Target, a ferrous iron transporter FeoA-like domain-containing protein from Thermoproteota: MSMLPSGSRCVVRGIVAGRGLIKRLVELGLEPGSTVKVVRNERGPLLIEIKGSRLALSRGIASKVLVEVS

Starting antibody Fv: VH: DVQLQESGPSLVKPSQTLSLTCSVTGDSIKLEEYSWIRKFPGNRLEYMGYVSPSGSATYNPSLKSRISITRDTSKNQYYLDLNSVTTEDTATYYCANIQGYYWGQGTLVTVSA VL: DIVLTQSPATLSVTPGNSVSLSCRASQSISIYLHWYQQKSHESPRLLIKFAEIKLSGIPSRFSGSGSGTDFTLSINSVETEDFGMYFCQQTYNTVRTFGGGTKLEIK

Co-folded model of the target and the binder:
Amino acid sequence: MSMLPSGSRCVVRGIVAGRGLIKRLVELGLEPGSTVKVVRNERGPLLIEIKGSRLALSRGIASKVLVEVS
Amino acid sequence: DVQLQESGPSLVKPSQTLSLTCSVTGDSIKLEEYSWIRKFPGNRLEYMGYVSPSGSATYNPSLKSRISITRDTSKNQYYLDLNSVTTEDTATYYCANIQGYYWGQGTLVTVSA
Amino acid sequence: DIVLTQSPATLSVTPGNSVSLSCRASQSISIYLHWYQQKSHESPRLLIKFAEIKLSGIPSRFSGSGSGTDFTLSINSVETEDFGMYFCQQTYNTVRTFGGGTKLEIK
């Protein structure tokens, strides 16, 4: 996820993390099968949109979210 | 407030194609992935496959070459075609979103001569 | 294929008692294990996702645990509405295999 440019759309395919971070990201809506829009990806955190709600992710966390580009 | 409903024939003859429709209503649903799941007599569930909004589909390898899952986004409908059916394909067929939050009510399809 | 083995196949319980349902995977699936309830003449209902995350509206008496290959669904003080089928499902790969189910019935 962390490498997608602003305006990209993707589908979450997996989370490469320990069970605690997987749970937190799933609870925020970042589970496999979720559709995501990368609203902004410049320097600093990624701003993403899931089902109309916006969320900021650190680049480190975003790199652990595996996606398929739409 | 997503709602799913399966429709299609309840009886299909062996060697024919089983064709079902999943109608989806509710919020912005065109960006989700939808699946077909079936439940055999004896309570065994089998995941059949899913289709993306782009029309790309992924299938259970056990159904490979017999299955097609397609969509019409203008109608919010998702389709299952299962070719060359036998009595072993008698089951209740469900559509669901890929995460499993929303399921249709299921439709029983009997394959019988 | 990843095989999910649920045990026991049938579990008879008096309401008020607690039970545990087992799901065992043929290989590690991390926490990509989900639990469904299906009552007679109803569609499957997702109870717990990712081994232990309970969905909104699911009673507190339900809980999930496990990771890797061994997973458990626990029901504290079973109620009459809890009787029915319980299925585990893996989503570690695209086959998305279901277990064979456990029937929870009144003793």

The site combines a helical stretch (Arg19, Ile22, Lys23, Val26, Glu27), strand residues (including Val11, Arg13, Ile15, Gly33 and Thr35) and loop residues such as Glu31, Pro32 and Lys51. Antibody residues carry H: for heavy or L: for light and are numbered sequentially along each chain; target residues have no prefix. Every structure and binding outcome here is computed, not measured.

## Mutant 1

What does L:I53Q, a polar substitution in CDR-L2, do to the starting design?

Result: It is predicted to be severely damaging. L:Ile53 rests against Lys23 and Val26 on the target helix, whereas the glutamine mutant cannot be placed on the target with confidence. This patch probably needs a nonpolar partner, and isoleucine stays.

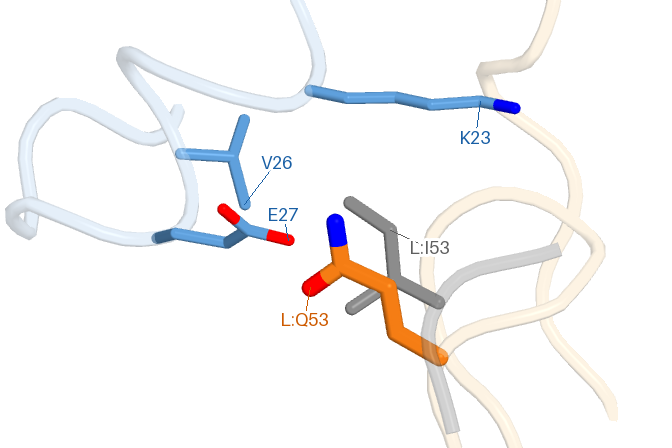
L:I53Q beside Lys23, Val26 and Glu27, with the old side chain gray, the new one orange and target residues blue. Here and below, any dashes link polar atoms that lie close in one sampled model; some don't hold up in repeat predictions, and the text doesn't count them.

## Mutant 2

How does H:P53L in CDR-H2 compare with the starting design?

Result: It is a far better predicted binder and becomes the current lead. The proline has no lasting contact with the target, but leucine packs against Val11. Its longer hydrophobic side chain plausibly covers surface that proline cannot reach. The gain comes even though H:Ile98 loses its packing on Gly33.

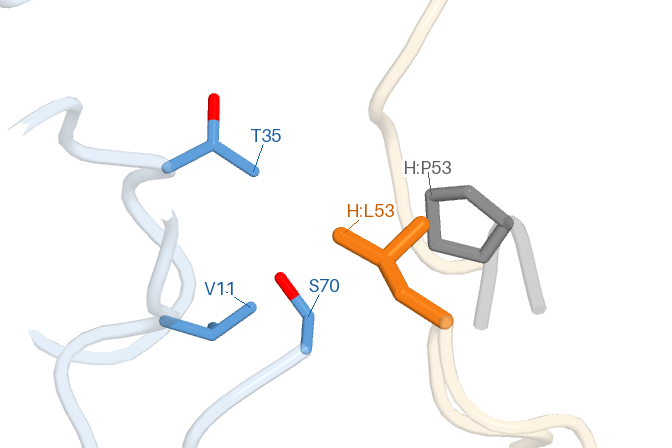
H:P53L with target Val11, Thr35 and Ser70.

## Mutant 3

What happens when L:Y32F removes a hydroxyl from CDR-L1?

Result: The mutant scores about level with the current lead and is not kept. Tyrosine's hydrogen bond to the Ile15 backbone gives way to phenylalanine packing against Ile15, Ile22 and Pro32, while L:Ile53 loses contact with Val26. The new nonpolar contacts may offset the losses.

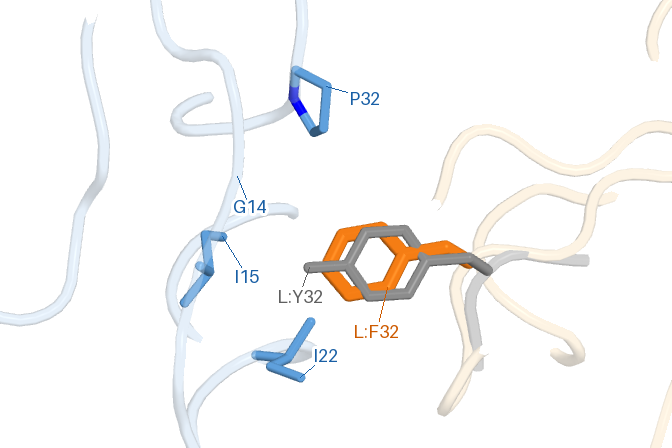
L:Y32F with target Gly14, Ile15, Ile22 and Pro32.

## Mutant 4

H:Y101K puts a positive charge in CDR-H3. How does it fare?

Result: It is predicted to be tolerated, without benefit, so tyrosine stays. H:Tyr101 lies against Glu31 and hydrogen-bonds to it. Lysine, despite its complementary charge, finds no stable partner on the target. A new hydrogen bond from H:Ser54 to Glu68 may compensate.

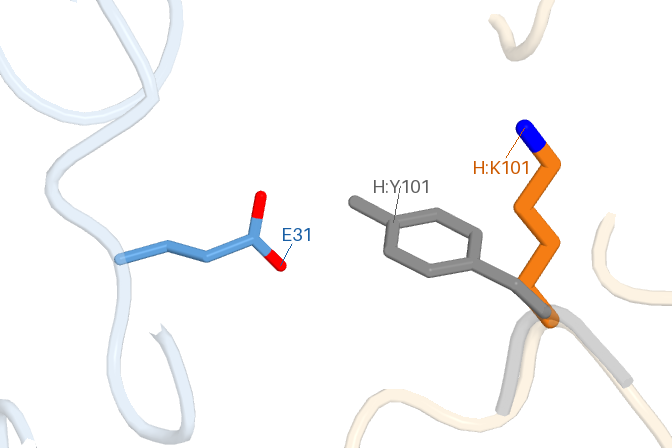
H:Y101K with target Glu31.

## Mutant 5

What follows when H:I98Y brings an aromatic ring into CDR-H3?

Result: The mutation is predicted to be advantageous and joins H:P53L in the current lead. Isoleucine only grazes Arg13 and Gly33, whereas tyrosine settles against Pro32 and Gly33. A proline ring and the exposed backbone of a glycine offer a surface that likely suits a flat aromatic side chain.

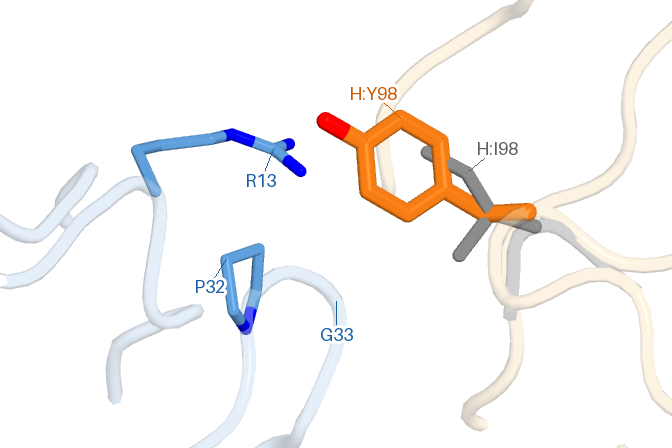
H:I98Y with target Arg13, Pro32 and Gly33.

## Mutant 6

How does a flexible side chain do at the same position, in H:Y98M?

Result: It scores far below the current lead, which keeps tyrosine. Methionine gives up the packing on Pro32 and Gly33 and, like isoleucine, merely brushes Arg13 and Gly33. Together these variants suggest that hydrophobicity alone is insufficient here and that the ring's shape matters.

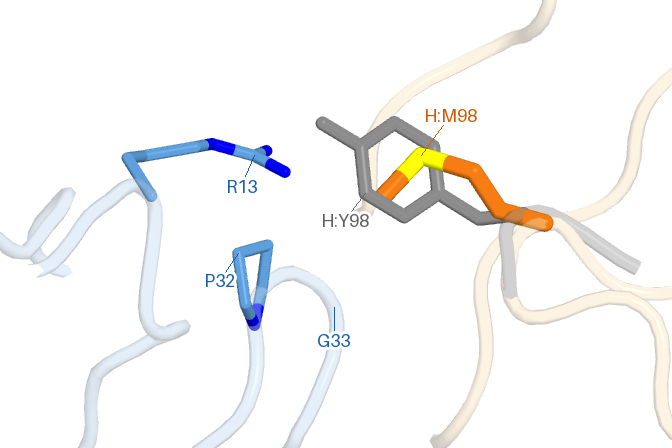
H:Y98M with target Arg13, Pro32 and Gly33.

## Mutant 7

What is the effect of neutralizing a CDR-H1 charge with H:E32Q?

Result: Predicted binding is essentially unchanged, and glutamate is retained. H:Glu32 forms a salt bridge with Lys51, while glutamine makes no persistent target contact. The bridge seems to contribute little, as is common when water competes for both charges.

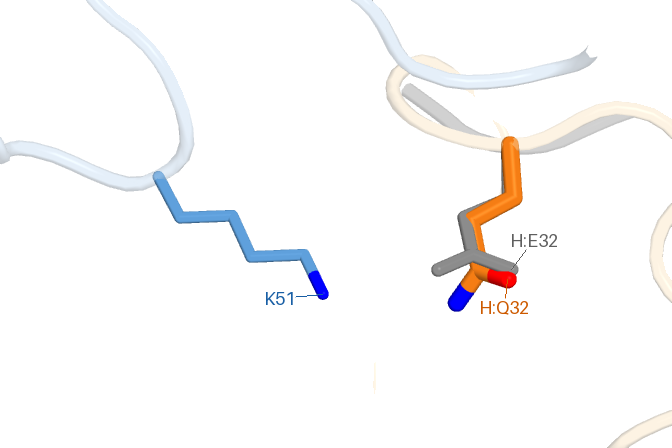
H:E32Q with target Lys51.

## Mutant 8

How does L:Y32F behave now that H:Tyr98 is present?

Result: It is again predicted to be tolerated and is not adopted. The hydrogen bond to the Ile15 backbone disappears, phenylalanine sits against Ile22 and Pro32, and L:Ile53 again loses its packing on Val26. Either aromatic residue appears to serve in both backgrounds.

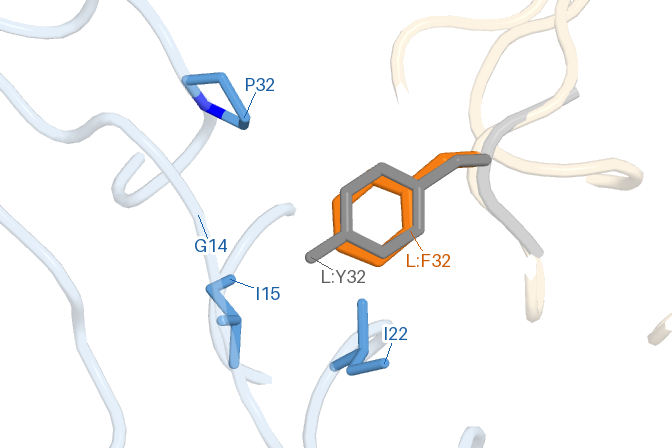
L:Y32F with target Gly14, Ile15, Ile22 and Pro32.

## Mutant 9

H:Y101L trades a CDR-H3 ring for an aliphatic side chain. What happens?

Result: The mutant is a comparable predicted binder, and the current lead stands. Leucine loses tyrosine's hydrogen bond and packing with Glu31 and forms no steady replacement. Since lysine is also tolerated, these contacts look dispensable.

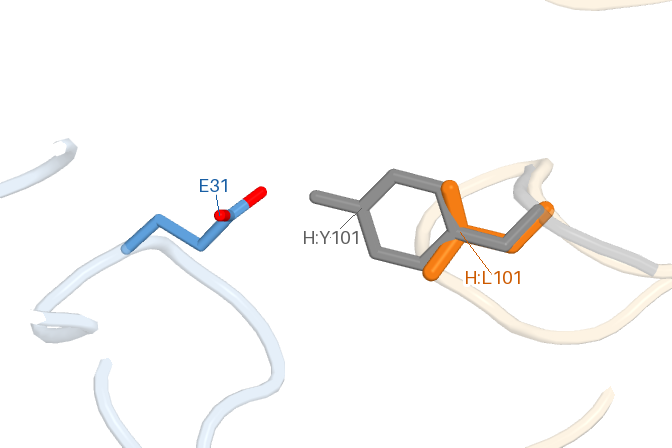
H:Y101L with target Glu31.

## Mutant 10

What comes of shortening a CDR-H2 side chain with H:L53V?

Result: It scores about the same as the current lead, so leucine remains. Valine packs against Val11 just as leucine does. Set beside proline, which lacks that contact, this suggests that reaching Val11 matters more than the exact size of the side chain.

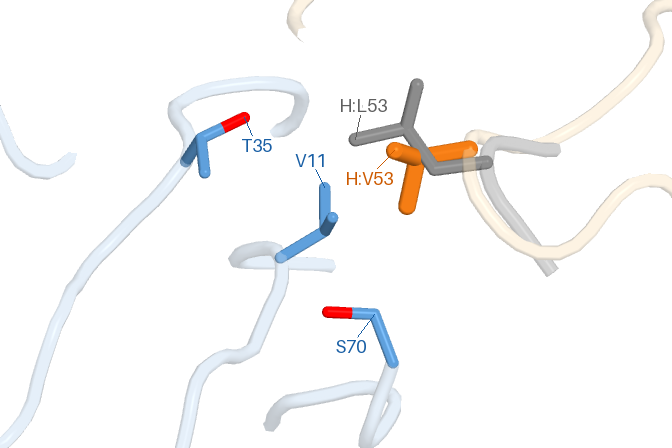
H:L53V with target Val11, Thr35 and Ser70.

## Mutant 11

How does the design respond to an acid in CDR-L2, through L:I53E?

Result: The mutant is a much poorer predicted binder and is discarded. In the current lead, isoleucine lies across Lys23, Val26 and Glu27. Glutamate loses that packing and brings its negative charge close to Glu27. Elsewhere, H:Gln99 exchanges a hydrogen bond to Ser34 for one to Glu31. Repulsion may contribute, but neutral glutamine also fares badly, so lost nonpolar packing is the likelier common cause.

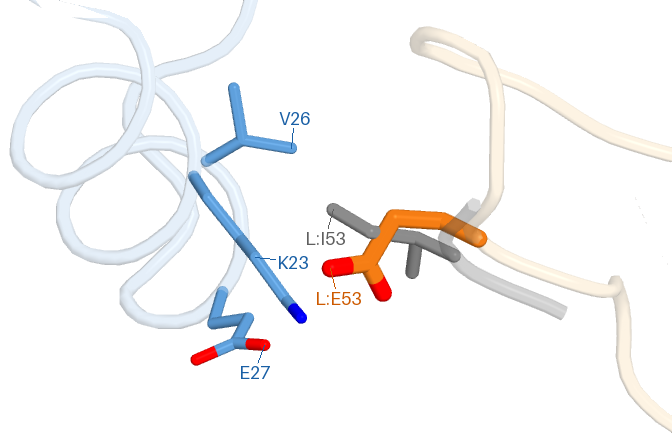
L:I53E with target Lys23, Val26 and Glu27.

## Mutant 12

What happens when H:Y50G removes a CDR-H2 side chain altogether?

Result: The change is predicted to be neutral and is not carried forward. Tyrosine leans on Arg13, and glycine has no regular contact with the target. The ring's packing therefore seems to add little.

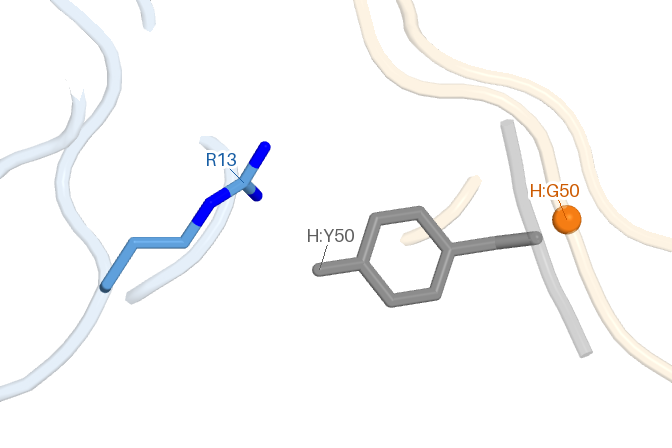
H:Y50G with target Arg13.

## Mutant 13

What does the added bulk of H:L31F do in CDR-H1?

Result: The mutant roughly matches the current lead, which keeps leucine. Both side chains only skim Thr35, so the larger ring apparently finds nothing more to engage. L:Ile53 loses its packing on Glu27 at no evident cost.

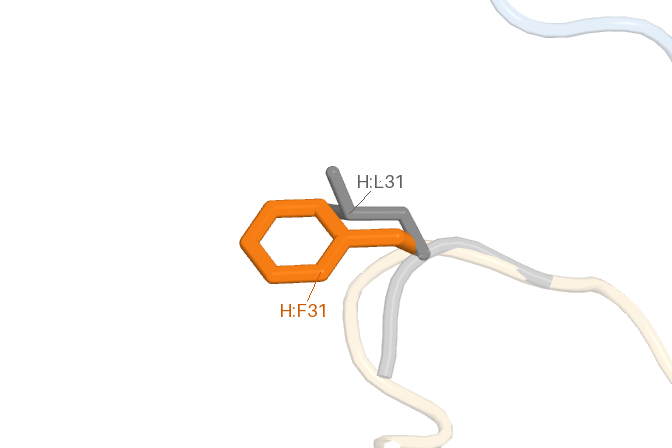
H:L31F, with no target residue near enough to be drawn.

## Mutant 14

L:K54R exchanges one basic CDR-L2 residue for another. How does it score?

Result: It scores on a par with the current lead, and lysine stays. Neither residue contacts the target consistently, and the charge is preserved, which probably explains the lack of effect.

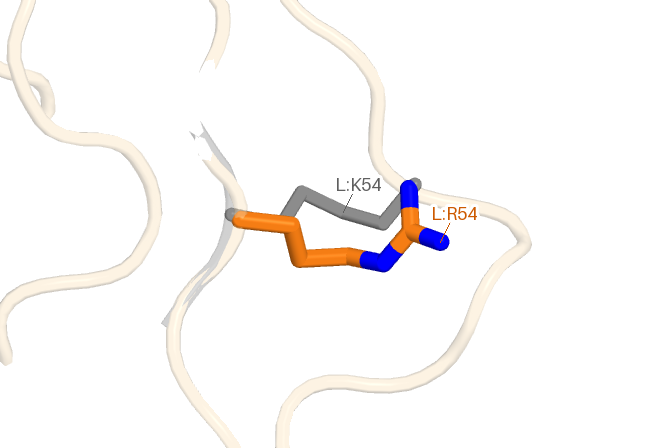
L:K54R, with no target residue near enough to be drawn.

## Mutant 15

What is the effect of H:Y50E, which places an acid in CDR-H2?

Result: It is predicted to be damaging, so tyrosine is kept. Glutamate loses the packing on Arg13 and forms no lasting salt bridge in its place. Glycine loses the same packing without penalty, so the contacts do not explain the drop. The charge itself may be poorly accommodated here.

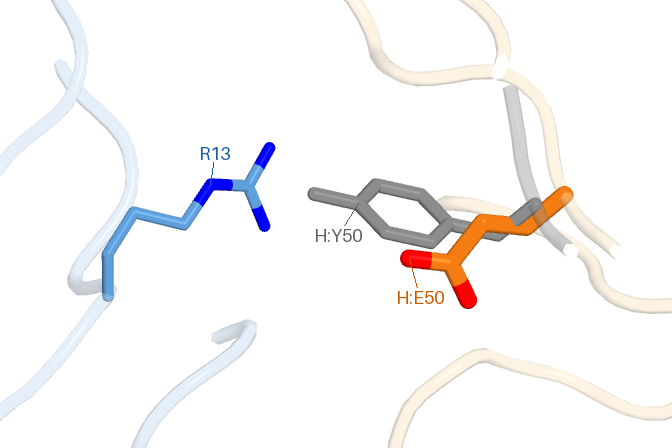
H:Y50E with target Arg13.

## The final design

The best design overall carries H:P53L/H:I98Y. It is a far better predicted binder than the start, with a confidently modelled interface.

Final sequence: VH: DVQLQESGPSLVKPSQTLSLTCSVTGDSIKLEEYSWIRKFPGNRLEYMGYVSLSGSATYNPSLKSRISITRDTSKNQYYLDLNSVTTEDTATYYCANYQGYYWGQGTLVTVSA VL: DIVLTQSPATLSVTPGNSVSLSCRASQSISIYLHWYQQKSHESPRLLIKFAEIKLSGIPSRFSGSGSGTDFTLSINSVETEDFGMYFCQQTYNTVRTFGGGTKLEIK

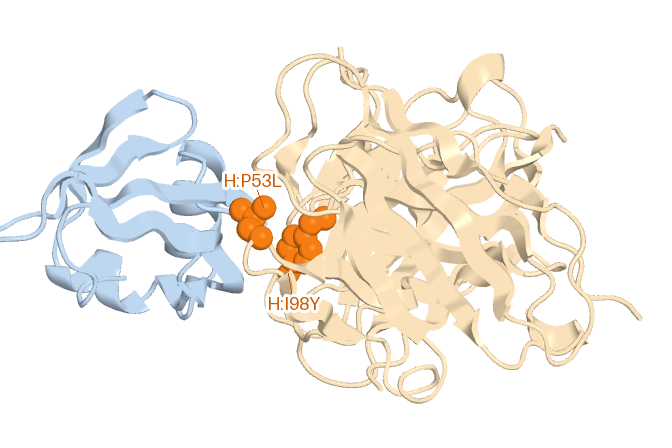
The whole final complex, with the target pale blue, the binder pale orange and side chains that differ from the start as orange spheres.

## What the predictions favor

The predictions favor close packing at three places: leucine or valine at H:53 against Val11, tyrosine at H:98 over Pro32 and Gly33, and isoleucine at L:53 against the helix around Lys23 and Val26.

Other modelled contacts remain untested by mutation. These include salt bridges from H:Glu33 to Arg13, L:Lys49 to Glu31 and L:Glu52 to Lys23, along with packing by L:Ile31, L:Phe50 and H:Gln99. The individual substitutions tried at H:31, H:32, H:101, L:32 and L:54 make little difference, even when they remove a hydrogen bond or salt bridge.

The predictions argue against glutamine or glutamate at L:53, proline at H:53, methionine or isoleucine at H:98, and glutamate at H:50. Placing an opposite charge near a charged target residue brings no predicted gain in these mutants; the gains come with side chains that fit against uncharged surface.